# Fitting a minibinder to a ferric uptake regulator

The surface this binder covers is largely helical, with exposed leucine, isoleucine and methionine side chains flanked by charged ones. It belongs to the ferric uptake regulation protein of Rhodobacterales, and the 88-residue minibinder lays its own second and third helices against it.

Target sequence: MDKLTPIFELRDMLRQLERDVGLDDLSRTERDVLLAAHSLTARVGDAISTEQMRNHALLEPVAQATLYRAIRTLLGHGLLERAGQSKARNYVVRSDLVGKDLQQS

Starting binder sequence: SEEIRRQIEELKSRVREAYEKYKDLSPRLAKVAERLLRFLDRQEKKLVAEPDKELAQAMVKEIAEEVTDILKMMALAASAIRAARANQ

Predicted structure:
């Protein structure tokens, strides 16, 4: 029995889906930050902190400066949004902006 | 053999639910679900025919993990589409 071909086929489907939702324009680090932020969000609209993100397994090996650059890029795309007026670095995931290309099909 | 069929049917059921949820929301998400169902049909036949039952069970576990990841990404995409349409 071929063990690898079925798994590669499934991973290809996932990669194509990521491309279709517009996440393929992000770096691997930027995608990991977005996925970590989404996974940390208990309810839509809940704010999450940079401290929570730094402690997430996906982001543990990421240098702090690299994390902040990725956050700035996601803010520029509108995929993250600053929460409130506090100087505390809290963010909300804008899941409503993911997948704009899927809406055109 | 019966256990493998049951496990694959459970995965198909989850994919059919996603198809029904998303078919009127996004043709692309519906196509992903259809491709997953065809994939699971093919793998069921191969896994049932596999004489090494421990290998077949390990493959079912790996397939379930990857299918689950695809379903999670589909749910994120669907949430994004719904949110964008609610703002129009």

All structures and binding outcomes here come from computation, not measurement. Each trial alters the current lead, meaning the best design so far, and its replacements carry forward only if the variant takes over as lead.

## The middle and far end of helix 3

Trial 1. Relative to the starting design, is the I70Y variant predicted to be a tighter or a looser binder?

Result: Looser. Binder I70, midway along helix 3, rests against target L10, M13 and L14. With tyrosine there, no reliable bound arrangement emerges. The large ring and its hydroxyl may fit this nonpolar patch poorly.

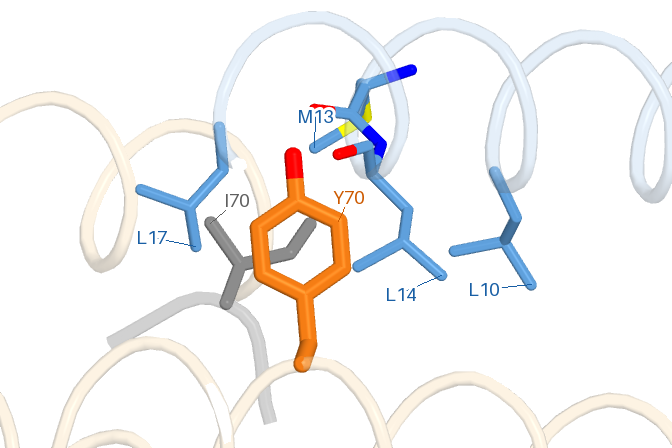
I70Y beside target L10, M13, L14 and L17, with the old side chain gray, the new one orange and target residues blue. Throughout, dashed lines are the polar contacts of just the one model drawn; the discussion ignores those that don't recur across predictions.

Trial 2. Would S79D be expected to raise or lower binding?

Result: Raise it, most likely. Binder S79, farther along helix 3, has no consistent partner, whereas aspartate hydrogen-bonds to target H38. Binder M73 also picks up target L35. The new hydrogen bond is a plausible source of the gain, and S79D joins the current lead.

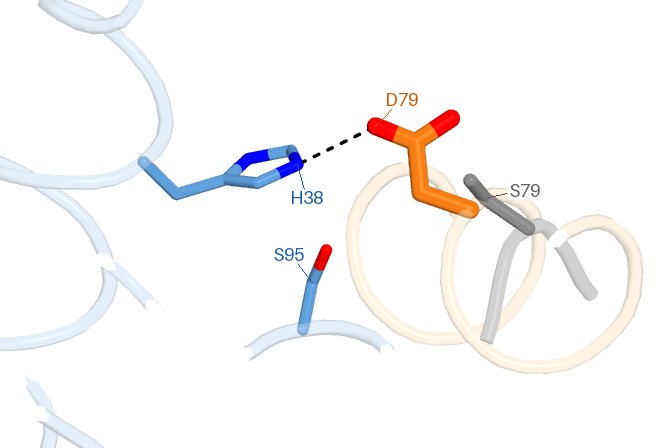
S79D with target H38 and S95.

Trial 3. True or false: Q43F, M59Q and A80N together are predicted to favor binding over the current lead.

Result: False; they are predicted to disfavor it. Binder position 43, on helix 2, keeps target P6. On helix 3, position 59 trades target K3 and P6 for M1, which binder L47 and L55 release. N80 adds hydrogen bonds to the backbone of target S95 and V98. These may not repay the lost packing, but no single replacement can be blamed.

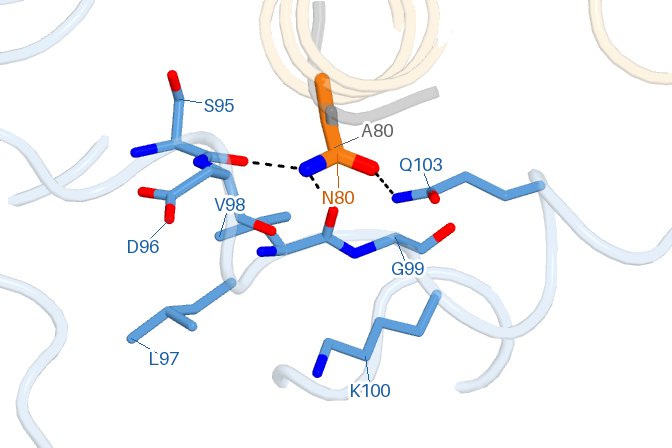
A80N among target S95, V98, G99 and Q103.

Trial 4. Is the M73W variant modelled as tighter or looser than the current lead?

Result: Looser. Binder M73 nestles among target L14, L17, E18, L23, R31 and L35. Tryptophan meets the same residues, so the contacts do not explain the loss. Perhaps its rigid double ring is harder to accommodate.

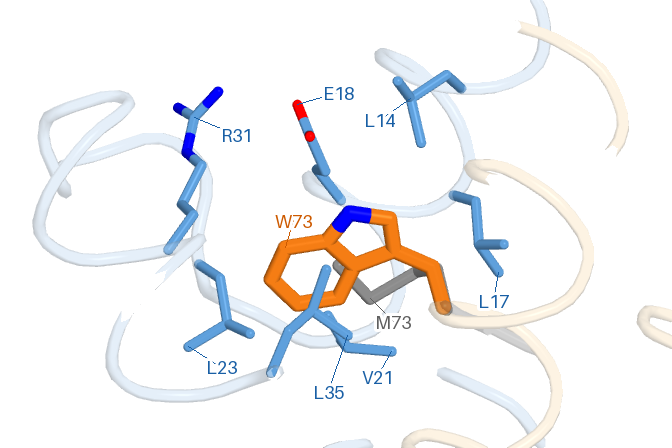
M73W amid target L14, L17, L23 and L35.

## Where helices 2 and 3 meet the target's first helix

Trial 5. Should E66M raise or lower predicted binding?

Result: Neither, so the current lead stays. Methionine preserves this helix 3 position's packing against target I7, L10 and R11 but cannot keep the salt bridge to R11. That charge pair seems dispensable here.

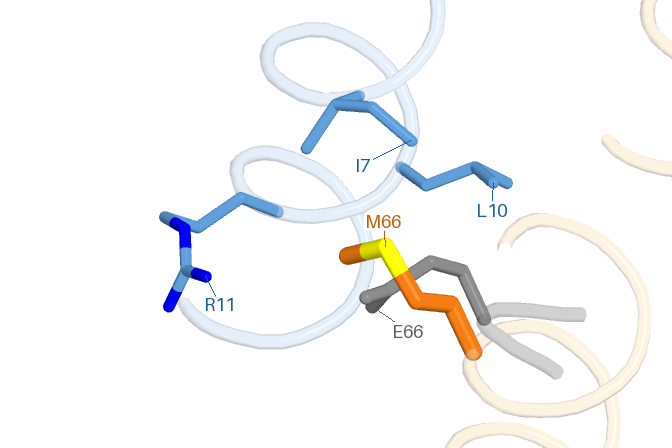
E66M next to target I7, L10 and R11.

Trial 6. True or false: F39L is expected to favor binding.

Result: False; predicted binding is about the same, and F39 stays. The ring, on binder helix 2, covers target P6, E9 and L10. Leucine reaches only the last two, and binder L47, E50 and L55 let go of target M1. The lost contacts apparently contribute little.

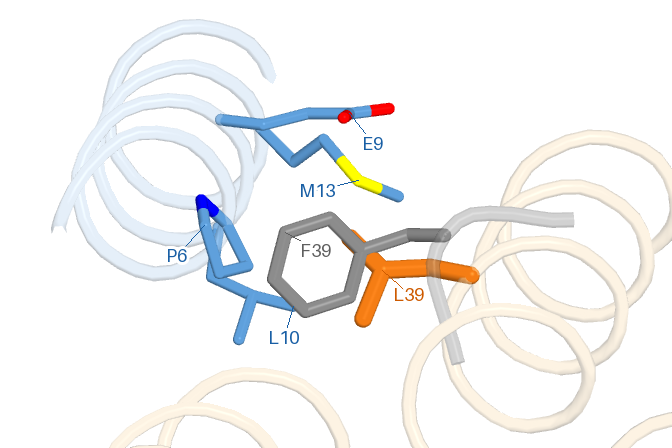
F39L facing target P6, E9, L10 and M13.

Trial 7. Do L36S, F39V, A83Y and A84S give a tighter or a looser predicted binder?

Result: Neither, and none is kept. On helix 2, serine at 36 only grazes target M13, where leucine packed, while valine at 39 retains the ring's partners. Near the end of helix 3, Y83 adds target V44 and S84 hydrogen-bonds to target Q103. Gains and losses may cancel, or all may be small.

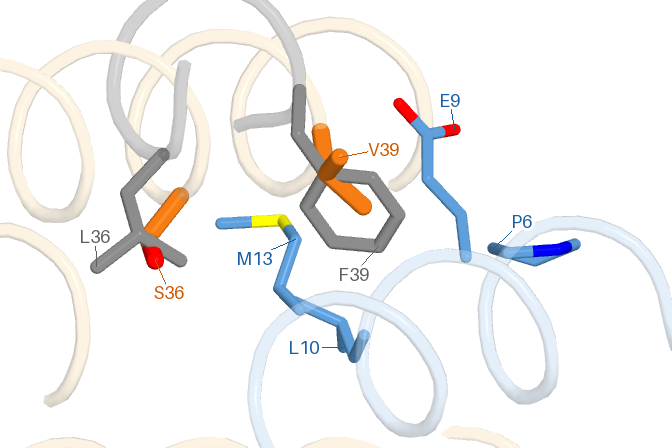
F39V and L36S near target P6, E9, L10 and M13.

## The nonpolar face of helix 3 and its charged edge

Trial 8. Would F39L, M73F and A75P be expected to raise or lower binding?

Result: Neither; the current lead stands. Leucine at 39 again gives up target P6. Phenylalanine at 73 keeps most of methionine's neighbors, exchanging target L35 for V21, so an aromatic ring seems tolerable in this combination. Position 75 only brushes target H38 before and after, and proline's tendency to disrupt helices brings no evident net cost.

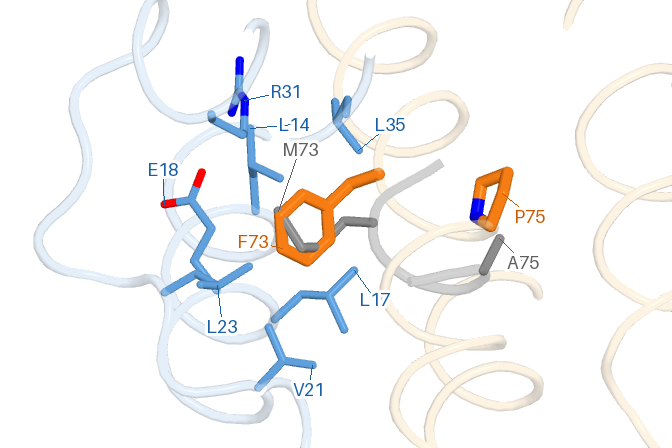
M73F and A75P with target L14, L17, V21 and L35.

Trial 9. True or false: R28V, I63M and L76V are computed to favor binding.

Result: False; they are computed to weaken it. On helix 2, binder position 28 loses its hydrogen bond to target S105. On helix 3, position 63 still meets target L10, while the shorter valine at 76 keeps target L35 and H38 but misses L34. Either loss could matter, as could valine's weaker preference for helices.

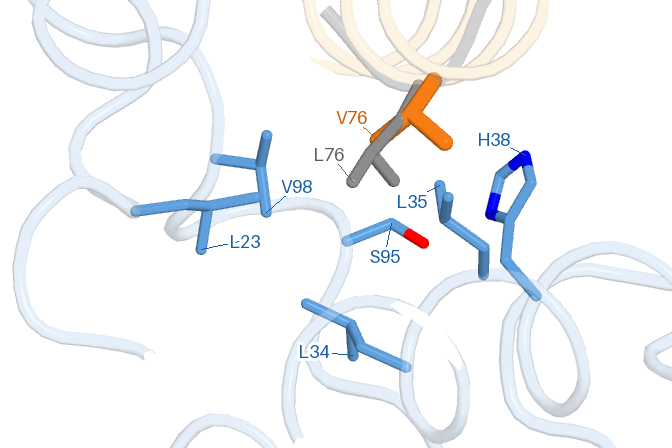
L76V beside target L34, L35 and H38.

Trial 10. With E62A, D69R and D79A, is the binder predicted to be tighter or looser than the current lead?

Result: Much tighter. Binder D69, on helix 3, forms a salt bridge with target R28. Arginine instead pairs with target D32 and lays its long chain against target L14 and L58. It lies near the like charge of target R28, but binder E66 now bridges to that residue, perhaps easing the repulsion.

Meanwhile, A62 settles against target I7, and A79 gives up the hydrogen bond to target H38. Arginine is a tempting explanation, although its share is not isolated. All three replacements carry forward.

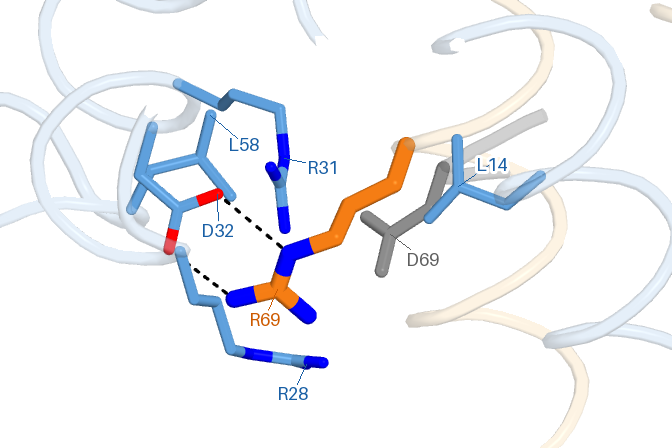
D69R among target L14, R28, D32 and L58.

Trial 11. Are K46I, R69T and A79S expected to raise or lower binding?

Result: Neither, so they are set aside. Position 46, on binder helix 2, hardly reaches target M1 either way. Threonine at 69 keeps target L14 but loses L58 and the D32 salt bridge, while serine at 79 hydrogen-bonds to target H38. That bond may offset the losses, or arginine may matter less than its contacts suggest.

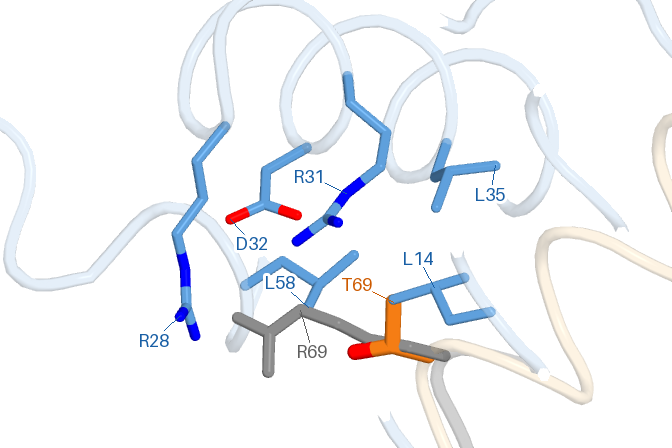
R69T with target L14, R28, D32 and L58.

Trial 12. True or false: Q7A, L55E, K72L and A79D are predicted to favor binding.

Result: True. Binder K72, on helix 3, lies against target L35 and L58 and hydrogen-bonds to target S39. Leucine drops that bond but keeps both nonpolar neighbors, which may prefer an uncharged partner. D79 restores the hydrogen bond to target H38. Position 55 retains target M1 and K3, and position 7, on helix 1, has no lasting contact. Credit cannot be divided, and all four enter the current lead.

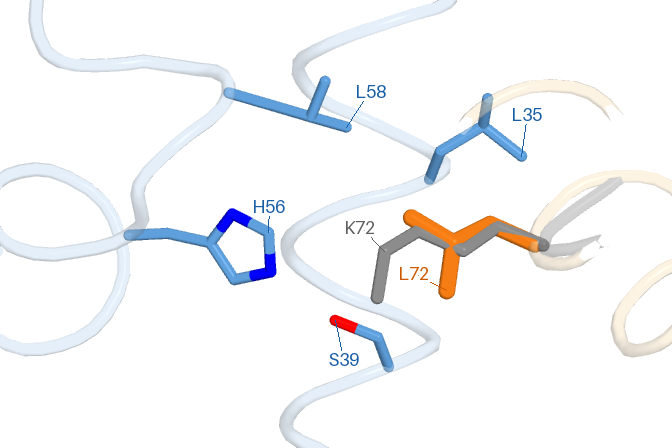
K72L near target L35, S39, H56 and L58.

## Helix 2 near the target's N-terminus

Trial 13. On this current lead, does F39L give a tighter or a looser modelled binder?

Result: Neither, and F39 remains. As in trial 6, leucine holds target E9 and L10 but not P6, and binder positions 47, 50 and 55 lose target M1. The same answer in a second background suggests that this edge is forgiving.

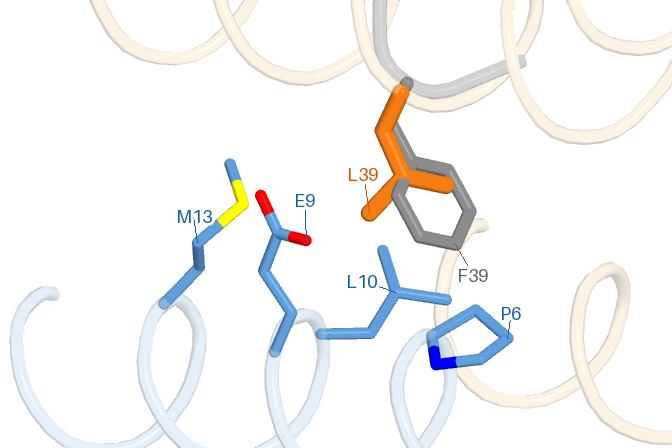
F39L against target P6, E9, L10 and M13.

## Along helix 3 and its helix 2 neighbor

Trial 14. Would L72W be expected to raise or lower binding?

Result: Lower it, most likely. Binder L72 touches target L35 and L58. Tryptophan keeps L58 but leaves L35 for target S39 and H56, and binder R69 stops packing against target R28. The bulky ring seems to trade a good nonpolar fit for more polar surroundings.

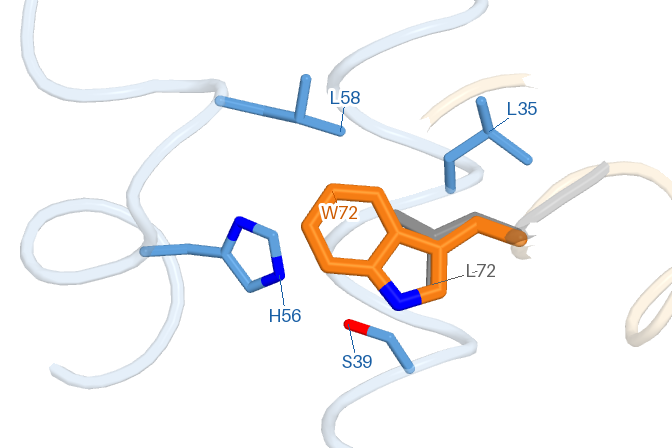
L72W with target L35, S39, H56 and L58.

Trial 15. True or false: L72Y, L76I and A80D should improve predicted binding.

Result: False; predicted binding falls sharply. Tyrosine at 72 keeps leucine's partners and adds target S39 and H56. Isoleucine at 76 loses target L35 and S95. Binder A80 sits against target V98, which aspartate only skims. A bulky ring, altered branching and a charge beside a nonpolar residue could each contribute.

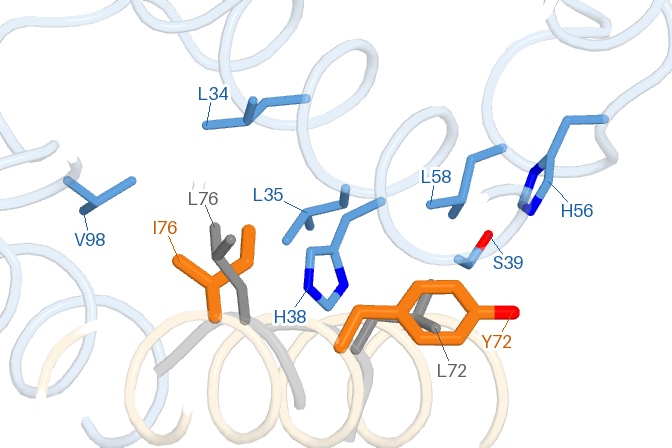
L76I and L72Y among target L34, L35, H38, L58 and V98.

Trial 16. Is the variant with R35L, E66D, I70E and D79E computed to bind more tightly or more loosely?

Result: Far more loosely. The binder shifts on the target. The shorter D66 loses the salt bridges to target R11 and R28, and E70 loses target L10 while bringing a charge against target L14. E79 touches target H38 without the hydrogen bond. On helix 2, binder L35 adds target E9 and L10 to the M13 contact, but binder L36 and F39 lose contacts. Charge in the nonpolar center is one plausible cause among several.

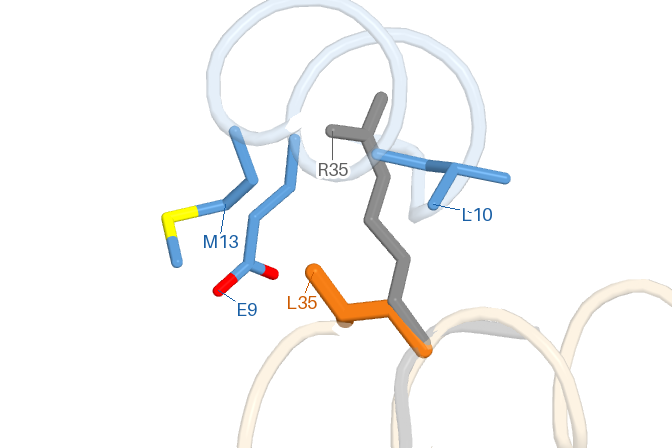
R35L near target E9, L10 and M13, with the old binder laid onto the new pose.

Trial 17. Is E55V likely to raise or lower computed binding?

Result: Neither, so E55 stays. Early in binder helix 3, glutamate and valine both lie against target M1 and K3, and with valine, binder M59 regains target P6. This position appears indifferent to whether its side chain is acidic or nonpolar.

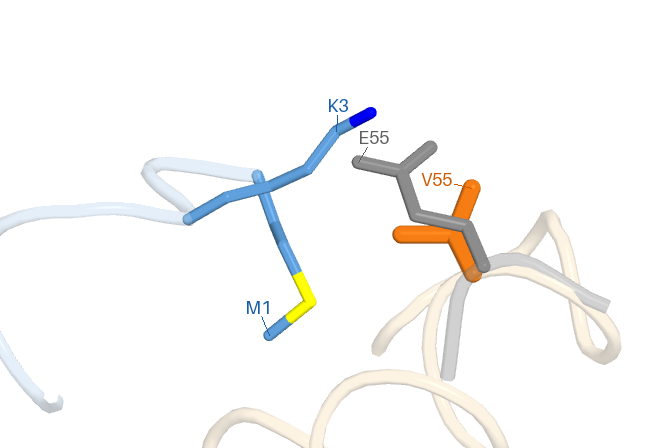
E55V beside target M1 and K3.

Trial 18. True or false: L72R is predicted to favor binding.

Result: False; it is predicted to disfavor it. Arginine reaches target L35 and L58 just as leucine does, so the identity of its neighbors does not explain the drop. A positive charge beside two leucines is probably costly. This supports, without proving, a contribution from K72L in trial 12.

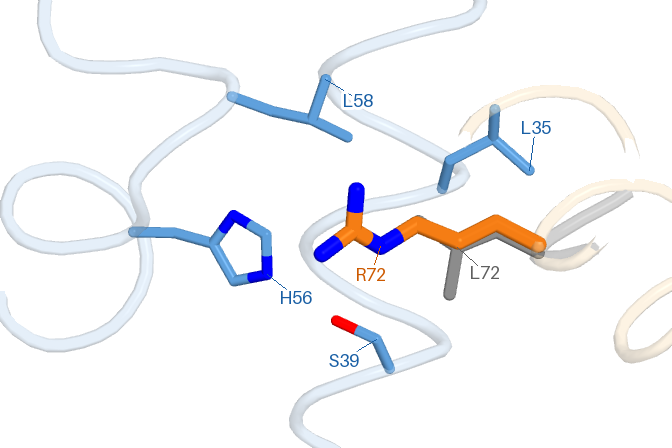
L72R facing target L35, S39, H56 and L58.

Trial 19. Is the D79S variant a tighter or a looser predicted binder than the current lead?

Result: Neither; modelled affinity is about equal, and D79 stays. Serine keeps the hydrogen bond to target H38 and also rests against it. Compare trial 2, where serine lacks that bond and aspartate does better. Together they suggest that the bond matters more than the negative charge.

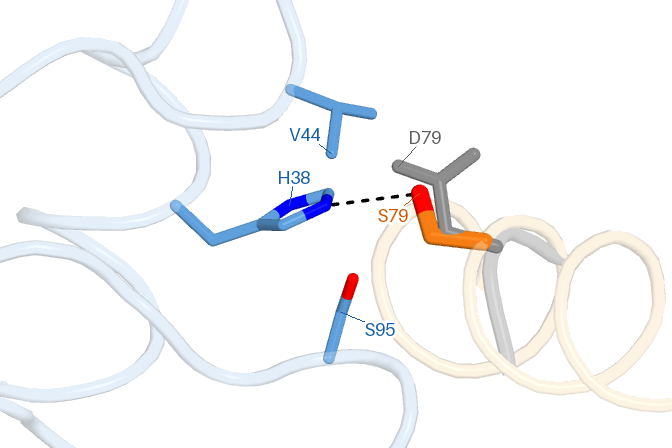
D79S with target H38, V44 and S95.

## The interface as a whole

The best design overall comes from trial 12 and is predicted to bind far better than the start, with a confidently modelled interface. It carries Q7A, L55E, E62A, D69R, K72L and S79D.

Final binder sequence: SEEIRRAIEELKSRVREAYEKYKDLSPRLAKVAERLLRFLDRQEKKLVAEPDKEEAQAMVKAIAEEVTRILLMMALAADAIRAARANQ

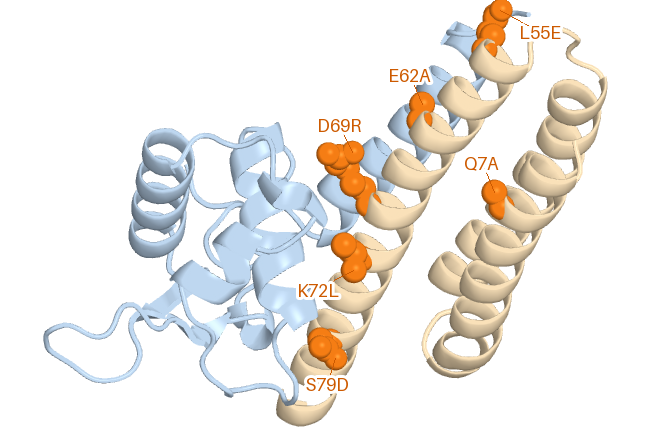
The whole final complex, with the target pale blue, the binder pale orange and side chains that differ from the start as orange spheres.

The predictions favor a stripe of medium-sized nonpolar side chains on binder helix 3: I70 against target L10 and L14, L72 against target L35 and L58, M73 among target L14, L17, L23 and L35, and L76 over target L34, L35 and H38. A small A80 extends the stripe to target V98.

Around it, the favored design places polar partners. Binder position 79 hydrogen-bonds to target H38, through aspartate or, in the final background, serine. Binder R69 pairs with target D32, and E66 with target R11 and R28, though neither binder residue is shown to be essential. Binder positions 39 and 55 leave room for choice, accepting leucine and valine respectively.

The predictions disfavor tyrosine at binder position 70, tryptophan at 72 or 73, and arginine at 72. With less certainty, because these appear only in combinations, they also argue against an acid at 70, valine or isoleucine at 76, and asparagine or aspartate at 80.